# Edits to a minibinder against a bacterial DUF6916 domain-containing protein

The target is a bacterial DUF6916 domain-containing protein.

Target sequence: MNRLPPMSATSFPPPDFELDDALYARALTWSDAQALAQQTVSFFMAEGEHTIGIDMQVLGATQTSIDTPGMLQFSLVFRGPRQPQLSQRTYRVRHAQLGDYAIFITPIAQSAGHVDYEACFSHAV

Starting binder sequence: NLEYLNMKRYIVQILKKDENGEWVVVIRQFFDETATLDEAKEKAKETVKELPDFKIEVAEFKGGEVTVIDDGFN

Predicted complex (target, then binder):
């Protein structure tokens, strides 16, 4: 049985799963979204007295511009395991190099092997 | 950042086979620094019952490295 490599030291310490004002204030830019595409991120949440980290693949970043002058709109799609299925809410999400963001997700698709989630962003430009 | 190099934490890791037949960690349950190895093992035993199609292991983060210390749960 093949074993996964050890967890990267850059993914520790595990965060407090709580979302604070500083985290909410951090913008996830279009440049960040493009850098996240095709990479792995970790979603953090509570389960009882433990912090849980769930790895997800960022399937892509898509500019979803609505014809609204002065606005930049884009989305990210995350693919995670079939279980547990994450609720529609904001999570602390970590990329190993870019750090943590507060990201609101909505489940958009299910299959036998995975669940896909979407996060949508809108910034004044 | 030297602080995390002094940190010790137990982790229950939950693994699933990927499309290539390789086990990959998909979920990590982090314990705080006061938790004992026995507490982590008990959580792993509970997790095996809840997730019979996954592989479960207990790992230790210490000195900036993660080491699997028990993978005989299922």
């Amino acid at each position: 049985m093949n074993r996964l490599p050890p967890m990267s030291a850059t993914s520790f310490p595990p965060p407090d799963f709580e979302l604070d004002d500083a985290l909410y204030a951090r913008a996830l830019t279009w440049s960040d979204a493009q850098a996240l595409a095709q990479q792995t991120v970790s979603f953090f949440m509570a389960e009882g007295e433990h912090t849980i980290g769930i790895d997800m693949q960022v399937l892509g970043a898509t500019q979803t511009s609505i014809d609204t002058p002065g606005m930049l709109q884009f989305s990210l799609v995350f693919r995670g395991p079939r279980q547990p299925q994450l609720s529609q809410r904001t999570y602390r999400v970590r990329h190993a190099q870019l750090g943590d963001y507060a990201i609101f997700i909505t489940p958009i698709a299910q299959s036998a092997g995975h669940v896909d989630y979407e996060a949508c962003f809108s910034h004044a430009v | 950042n030297l602080e995390y190099l002094n940190m010790k934490r137990y982790i229950v890791q939950i693994l699933k086979k990927d499309e290539n037949g390789e086990w990959v960690v998909v979920i990590r349950q982090f314990f705080d620094e006061t938790a004992t190895l026995d507490e982590a093992k008990e959580k792993a035993k509970e997790t095996v019952k809840e997730l019979p199609d996954f592989k479960i292991e207990v790992a230790e983060f210490k000195g900036g490295e993660v080491t699997v210390i028990d993978d005989g749960f299922n």

All structures and changes in binding described here are computational predictions, not measurements.

## Lysine 16 to glutamate

In the starting design, the initial baseline, Lys16 on the binder's first strand hydrogen-bonds to the backbone of target Gly113. With glutamate in its place, the candidate scores far above the baseline. Glu16 forms a salt bridge with target Arg82, and removing a positive charge near that arginine may matter as much as the new pairing. The edit is kept.

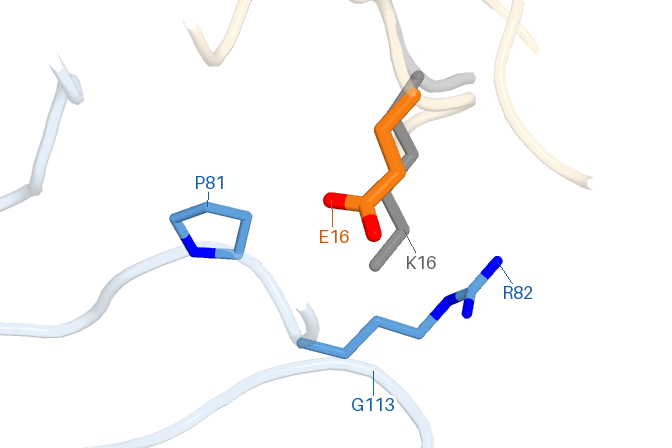
Lysine 16 (gray) to glutamate (orange), with target Pro81, Arg82 and Gly113 in blue. Throughout, dashed lines are the polar contacts of just the one model drawn; a bond that most other predictions lack is treated as absent in the text.

## Valine 66 to isoleucine

Val66, on the binder's fourth strand, rests against target Phe12. Isoleucine makes the predicted affinity much lower, so valine stays. Ile66 contacts target Ala9 instead, which suggests that the extra methyl group does not fit beside the aromatic ring.

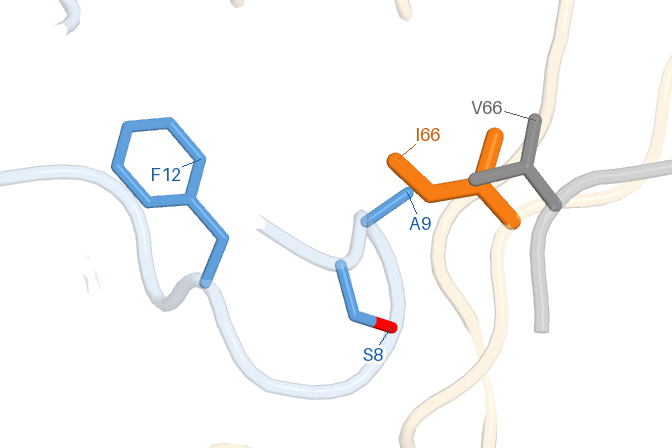
Valine 66 to isoleucine, with target Ser8, Ala9 and Phe12.

## Isoleucine 27 to asparagine

Ile27, on the binder's second strand, lies against target Ile54, Pro81 and Pro84. With asparagine, the modelled interface deteriorates sharply. The binder adopts a different pose, in which Asn27 touches target Pro81 and hydrogen-bonds to the backbone of target Asp55. A polar amide is probably a poor match for this hydrophobic patch, and isoleucine is retained.

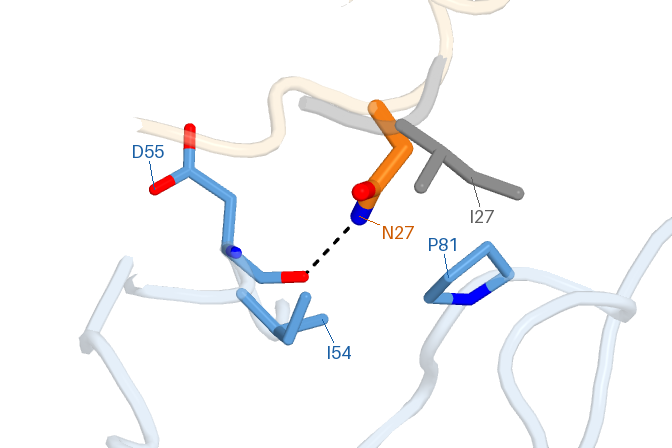
Isoleucine 27 to asparagine, with the old binder laid onto the new pose beside target Ile54, Asp55 and Pro81.

## Leucine 51 to tyrosine

Leu51 sits in a binder loop and contacts target Gln83. The tyrosine candidate scores far above the baseline and replaces it. Tyr51 reaches both Gln83 and Pro84 of the target, plausibly because a flat aromatic ring sits well against proline. Elsewhere, binder Ile27 gives up its Pro84 contact, binder Glu50 gains a backbone hydrogen bond with Gln83, and binder Arg28 settles against target Ser11 and Phe12.

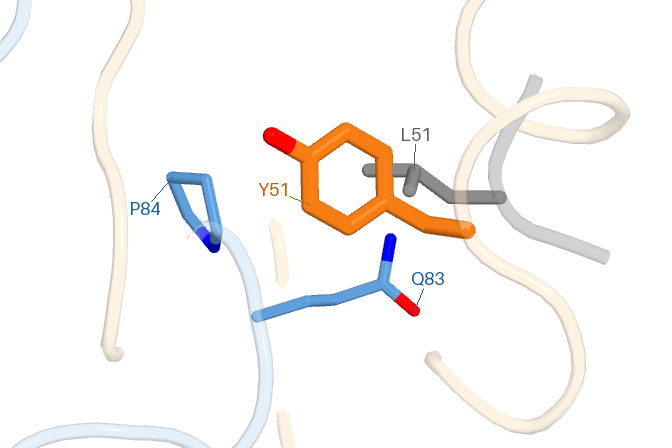
Leucine 51 to tyrosine, with target Gln83 and Pro84.

## Aspartate 32 to lysine

Asp32, in the loop after the binder's second strand, has no consistent contact with the target. Lysine leaves the predicted affinity essentially unchanged and is not adopted. Lys32 only grazes target Glu49, probably too loosely for the opposite charges to help. Binder Lys43 gains contact with target His50, while binder Arg28 loses target Phe12.

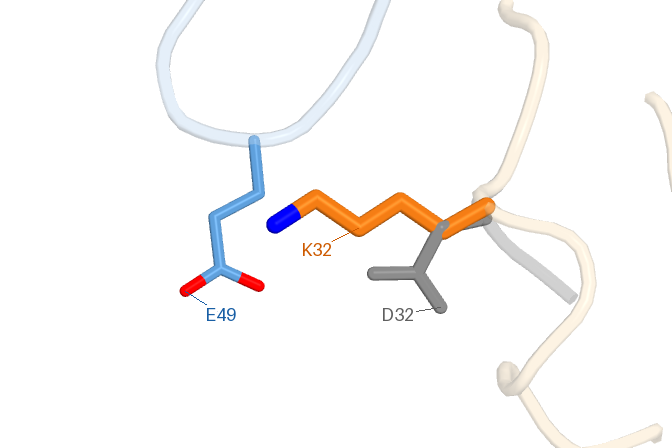
Aspartate 32 to lysine, with target Glu49.

## Glutamate 16 to aspartate

This edit shortens binder Glu16, the salt-bridge partner of target Arg82. The candidate scores about level with the baseline. Asp16 makes the same bridge, so the length of the acidic side chain appears unimportant. The baseline keeps glutamate.

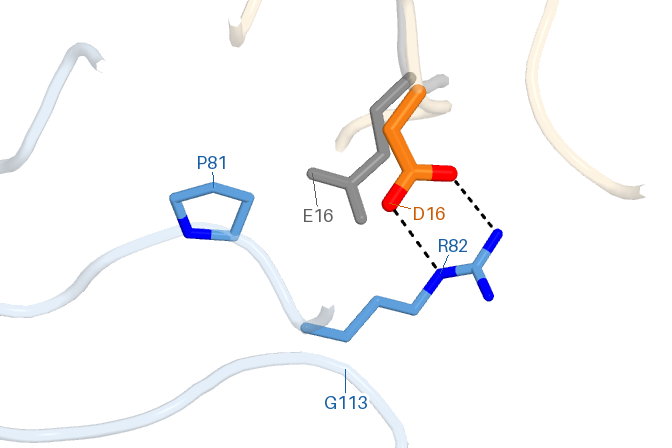
Glutamate 16 to aspartate, with target Pro81, Arg82 and Gly113.

## Tyrosine 51 to tryptophan

Binder Tyr51, which lies across target Gln83 and Pro84, becomes tryptophan. Predicted affinity is lower, and tyrosine stays. Trp51 touches the same residues, so the contacts do not explain the loss, although the bulkier ring may fit less well.

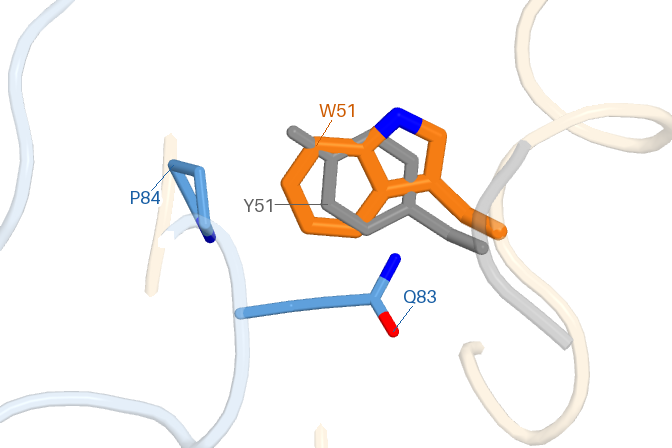
Tyrosine 51 to tryptophan, with target Gln83 and Pro84.

## Arginine 28 to tyrosine

Arg28, on the binder's second strand, forms a salt bridge with target Asp55, hydrogen-bonds to target Ser11 and leans on both Ser11 and Phe12. Its backbone pairs with that of target Gly53. The tyrosine candidate scores far below the baseline and is dropped. It cannot be placed reliably on the target, so its contacts are unknown. Losing arginine's charge and long polar reach is a likely cause.

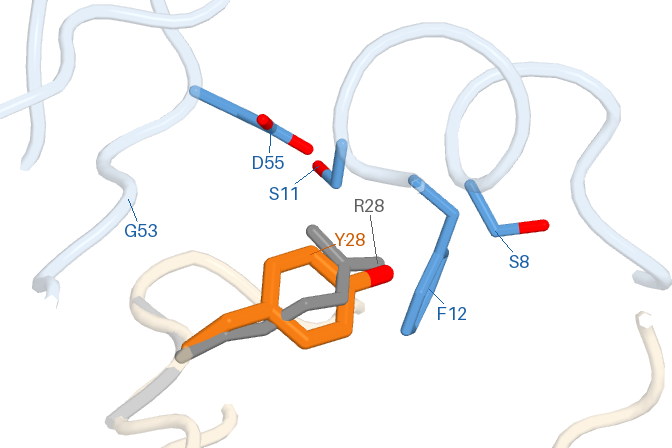
Arginine 28 to tyrosine, with the variant laid onto the earlier pose beside target Ser8, Ser11, Phe12, Gly53 and Asp55.

## Arginine 9 to phenylalanine, glutamate 16 to aspartate and arginine 28 to phenylalanine

Three binder residues change together. Arg9, on the first strand, brushes target Pro14, Glu16 pairs with target Arg82, and Arg28 engages target Ser11, Phe12, Gly53 and Asp55. The modelled interface deteriorates greatly, and the baseline stands.

The pose changes, leaving Phe9 without a stable partner and Asp16 just within reach of target Phe12. Phe28 lies against target Ile52 and pairs through its backbone with target Gly53 and Asp55, but the salt bridge is gone. Given the tyrosine result, losing Arg28 is a plausible cause, though this candidate does not separate the edits.

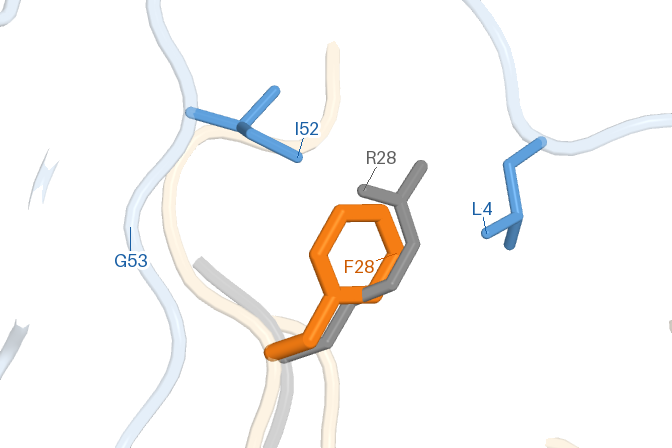
Arginine 28 to phenylalanine, with the old binder laid onto the new pose beside target Leu4, Ile52 and Gly53.

## Tryptophan 23 to isoleucine

Trp23, on the binder's second strand, makes a backbone hydrogen bond with target Arg3. With isoleucine, predicted affinity is about the same, and the edit is not kept. Ile23 only skims Arg3, while binder Phe61 gains target Met7 and binder Phe30 loses target Ser11. The large ring at position 23 seems to contribute little.

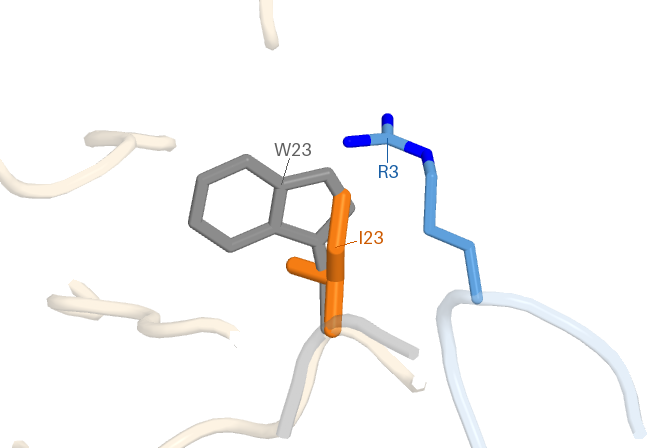
Tryptophan 23 to isoleucine, with target Arg3.

## Arginine 9 to phenylalanine, glutamate 16 to tryptophan and glutamine 29 to isoleucine

Before these edits, binder Arg9 lightly touches target Pro14, Glu16 bridges to target Arg82, and Gln29, on the second strand, contacts target Ile52. The combined candidate scores above the baseline, and all three edits are carried forward.

Phe9 now rests on Pro14, Trp16 lies against Arg82, and Ile29 contacts target His50 as well as Ile52. Binder Phe61 and Val66 both gain target Met7, whereas binder Val26 loses target Pro81 and binder Phe30 loses target Ser11. Broader nonpolar contact may explain the gain, but no single edit can be credited.

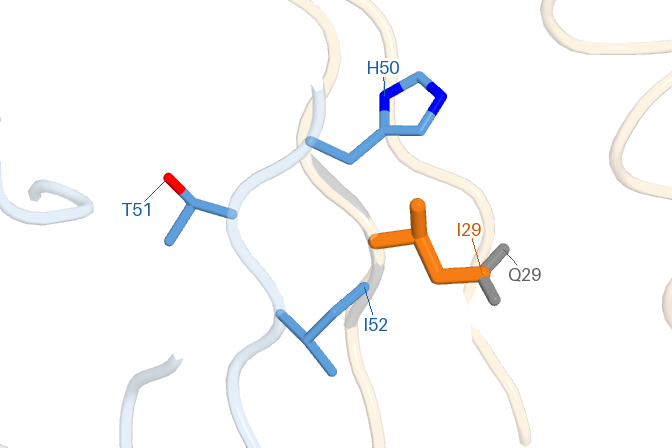
Glutamine 29 to isoleucine, with target His50, Thr51 and Ile52.

## Phenylalanine 54 to alanine

Phe54, in a binder loop, covers target Arg82 and Gln83. Trimmed to alanine, it gives a candidate that scores on a par with the baseline, which stays. Ala54 makes no lasting target contact. Binder Trp16 shifts from Arg82 to target Pro81, binder Val26 regains Pro81, and binder Tyr51 loses target Pro84. The ring appears dispensable, perhaps because the new contacts offset those lost.

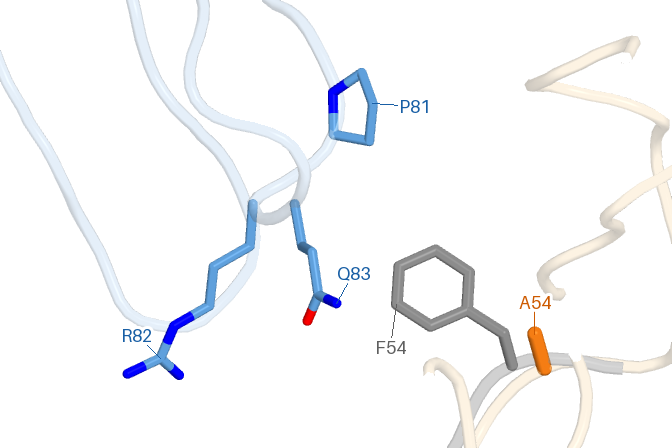
Phenylalanine 54 to alanine, with target Pro81, Arg82 and Gln83.

## Glutamate 65 to lysine

Glu65, on the binder's fourth strand, has only marginal contact with target Met7. Reversing its charge with lysine hardly alters the predicted affinity, and glutamate remains. Lys65 brushes target Leu4, and binder Phe9 gains target Phe12. With only glancing, uncharged partners, this position probably has little preference for either charge.

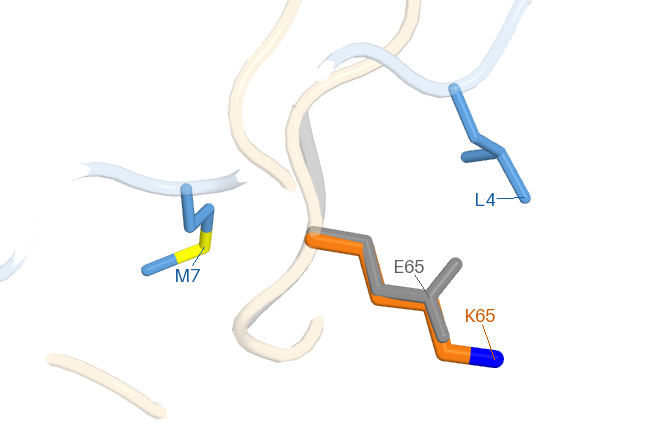
Glutamate 65 to lysine, with target Leu4 and Met7.

## Isoleucine 29 to glutamine

Binder Ile29, which contacts target His50 and Ile52, reverts to glutamine. The candidate scores about even with the baseline, so isoleucine stays. Gln29 keeps only the Ile52 contact, which suggests that the extra contact with His50 is not essential to the earlier combined gain.

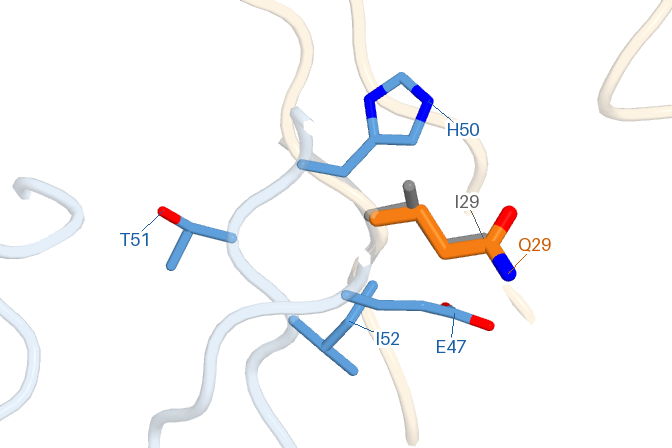
Isoleucine 29 to glutamine, with target Glu47, His50, Thr51 and Ile52.

## Phenylalanine 31 to asparagine

Phe31, at the end of the binder's second strand, sits against target His50. With asparagine, the modelled interface neither improves nor deteriorates appreciably, and the edit is set aside. Asn31 hydrogen-bonds to His50 and binder Lys43 gains contact with it, while binder Phe30 loses its backbone hydrogen bond to the same residue. Histidine is both aromatic and polar, which may let it accept either partner.

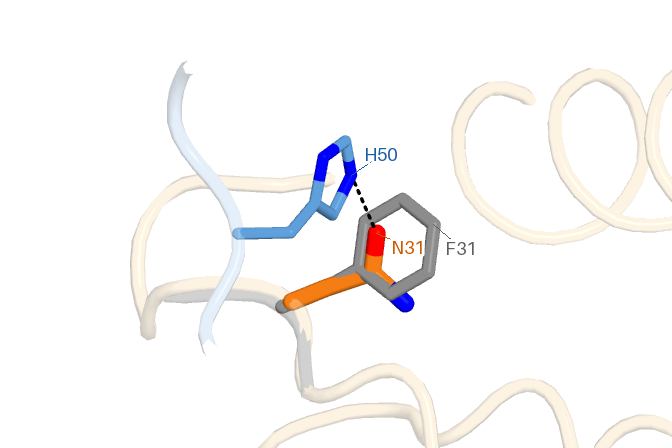
Phenylalanine 31 to asparagine, with target His50.

## Tryptophan 16 to aspartate

Binder Trp16, lying against target Arg82, becomes aspartate. Predicted affinity is little changed, and tryptophan is retained. Asp16 forms a salt bridge with Arg82, binder Asp53 adds a backbone hydrogen bond with that arginine, and binder Val26 regains target Pro81. An acid and an aromatic ring seem to be comparable partners for Arg82.

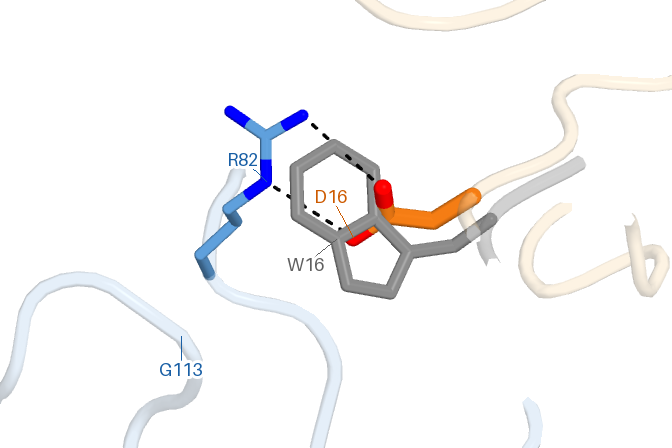
Tryptophan 16 to aspartate, with target Arg82 and Gly113.

## The final design

The best design combines arginine 9 to phenylalanine, lysine 16 to tryptophan, glutamine 29 to isoleucine and leucine 51 to tyrosine. It scores far above the starting design, and its interface is predicted with confidence.

Final binder sequence: NLEYLNMKFYIVQILWKDENGEWVVVIRIFFDETATLDEAKEKAKETVKEYPDFKIEVAEFKGGEVTVIDDGFN

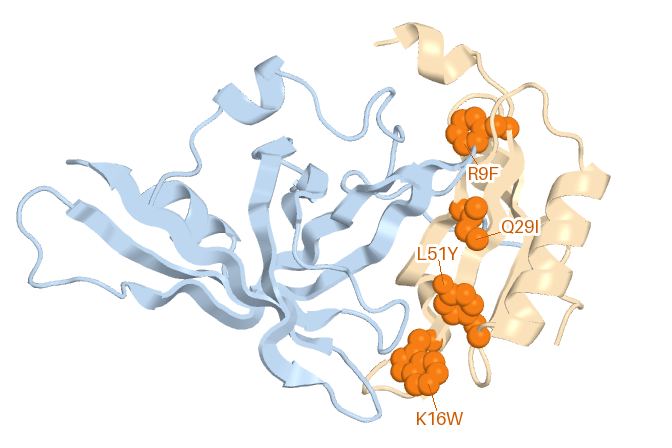
The final complex, with the target in pale blue, the binder in pale orange and side chains that differ from the start as orange spheres.

## What the target wants from a binder

The predictions favor a binder strand that pairs with a target strand, joining the backbones of binder Val26, Arg28 and Phe30 to target Asp55, Gly53 and Thr51, respectively. Along it, they favor hydrophobic isoleucine at position 27, against target Ile54 and Pro81, and arginine at 28, reaching target Asp55 and Ser11. Binder Tyr4, Ile11, Phe30, Phe61 and Val66 form a largely nonpolar surface around target Phe12.

Near the target loop from Pro81 to Pro84, tyrosine is preferred at binder position 51, and an acid or tryptophan at 16. Binder Phe9 may help by covering target Pro14, but it is never tested alone. Binder positions 23, 29, 31, 32, 54 and 65 tolerate the single edits tried.

The predictions weigh against lysine at binder position 16, polar asparagine at 27, an aromatic ring in place of Arg28, and enlarging Val66 to isoleucine or Tyr51 to tryptophan.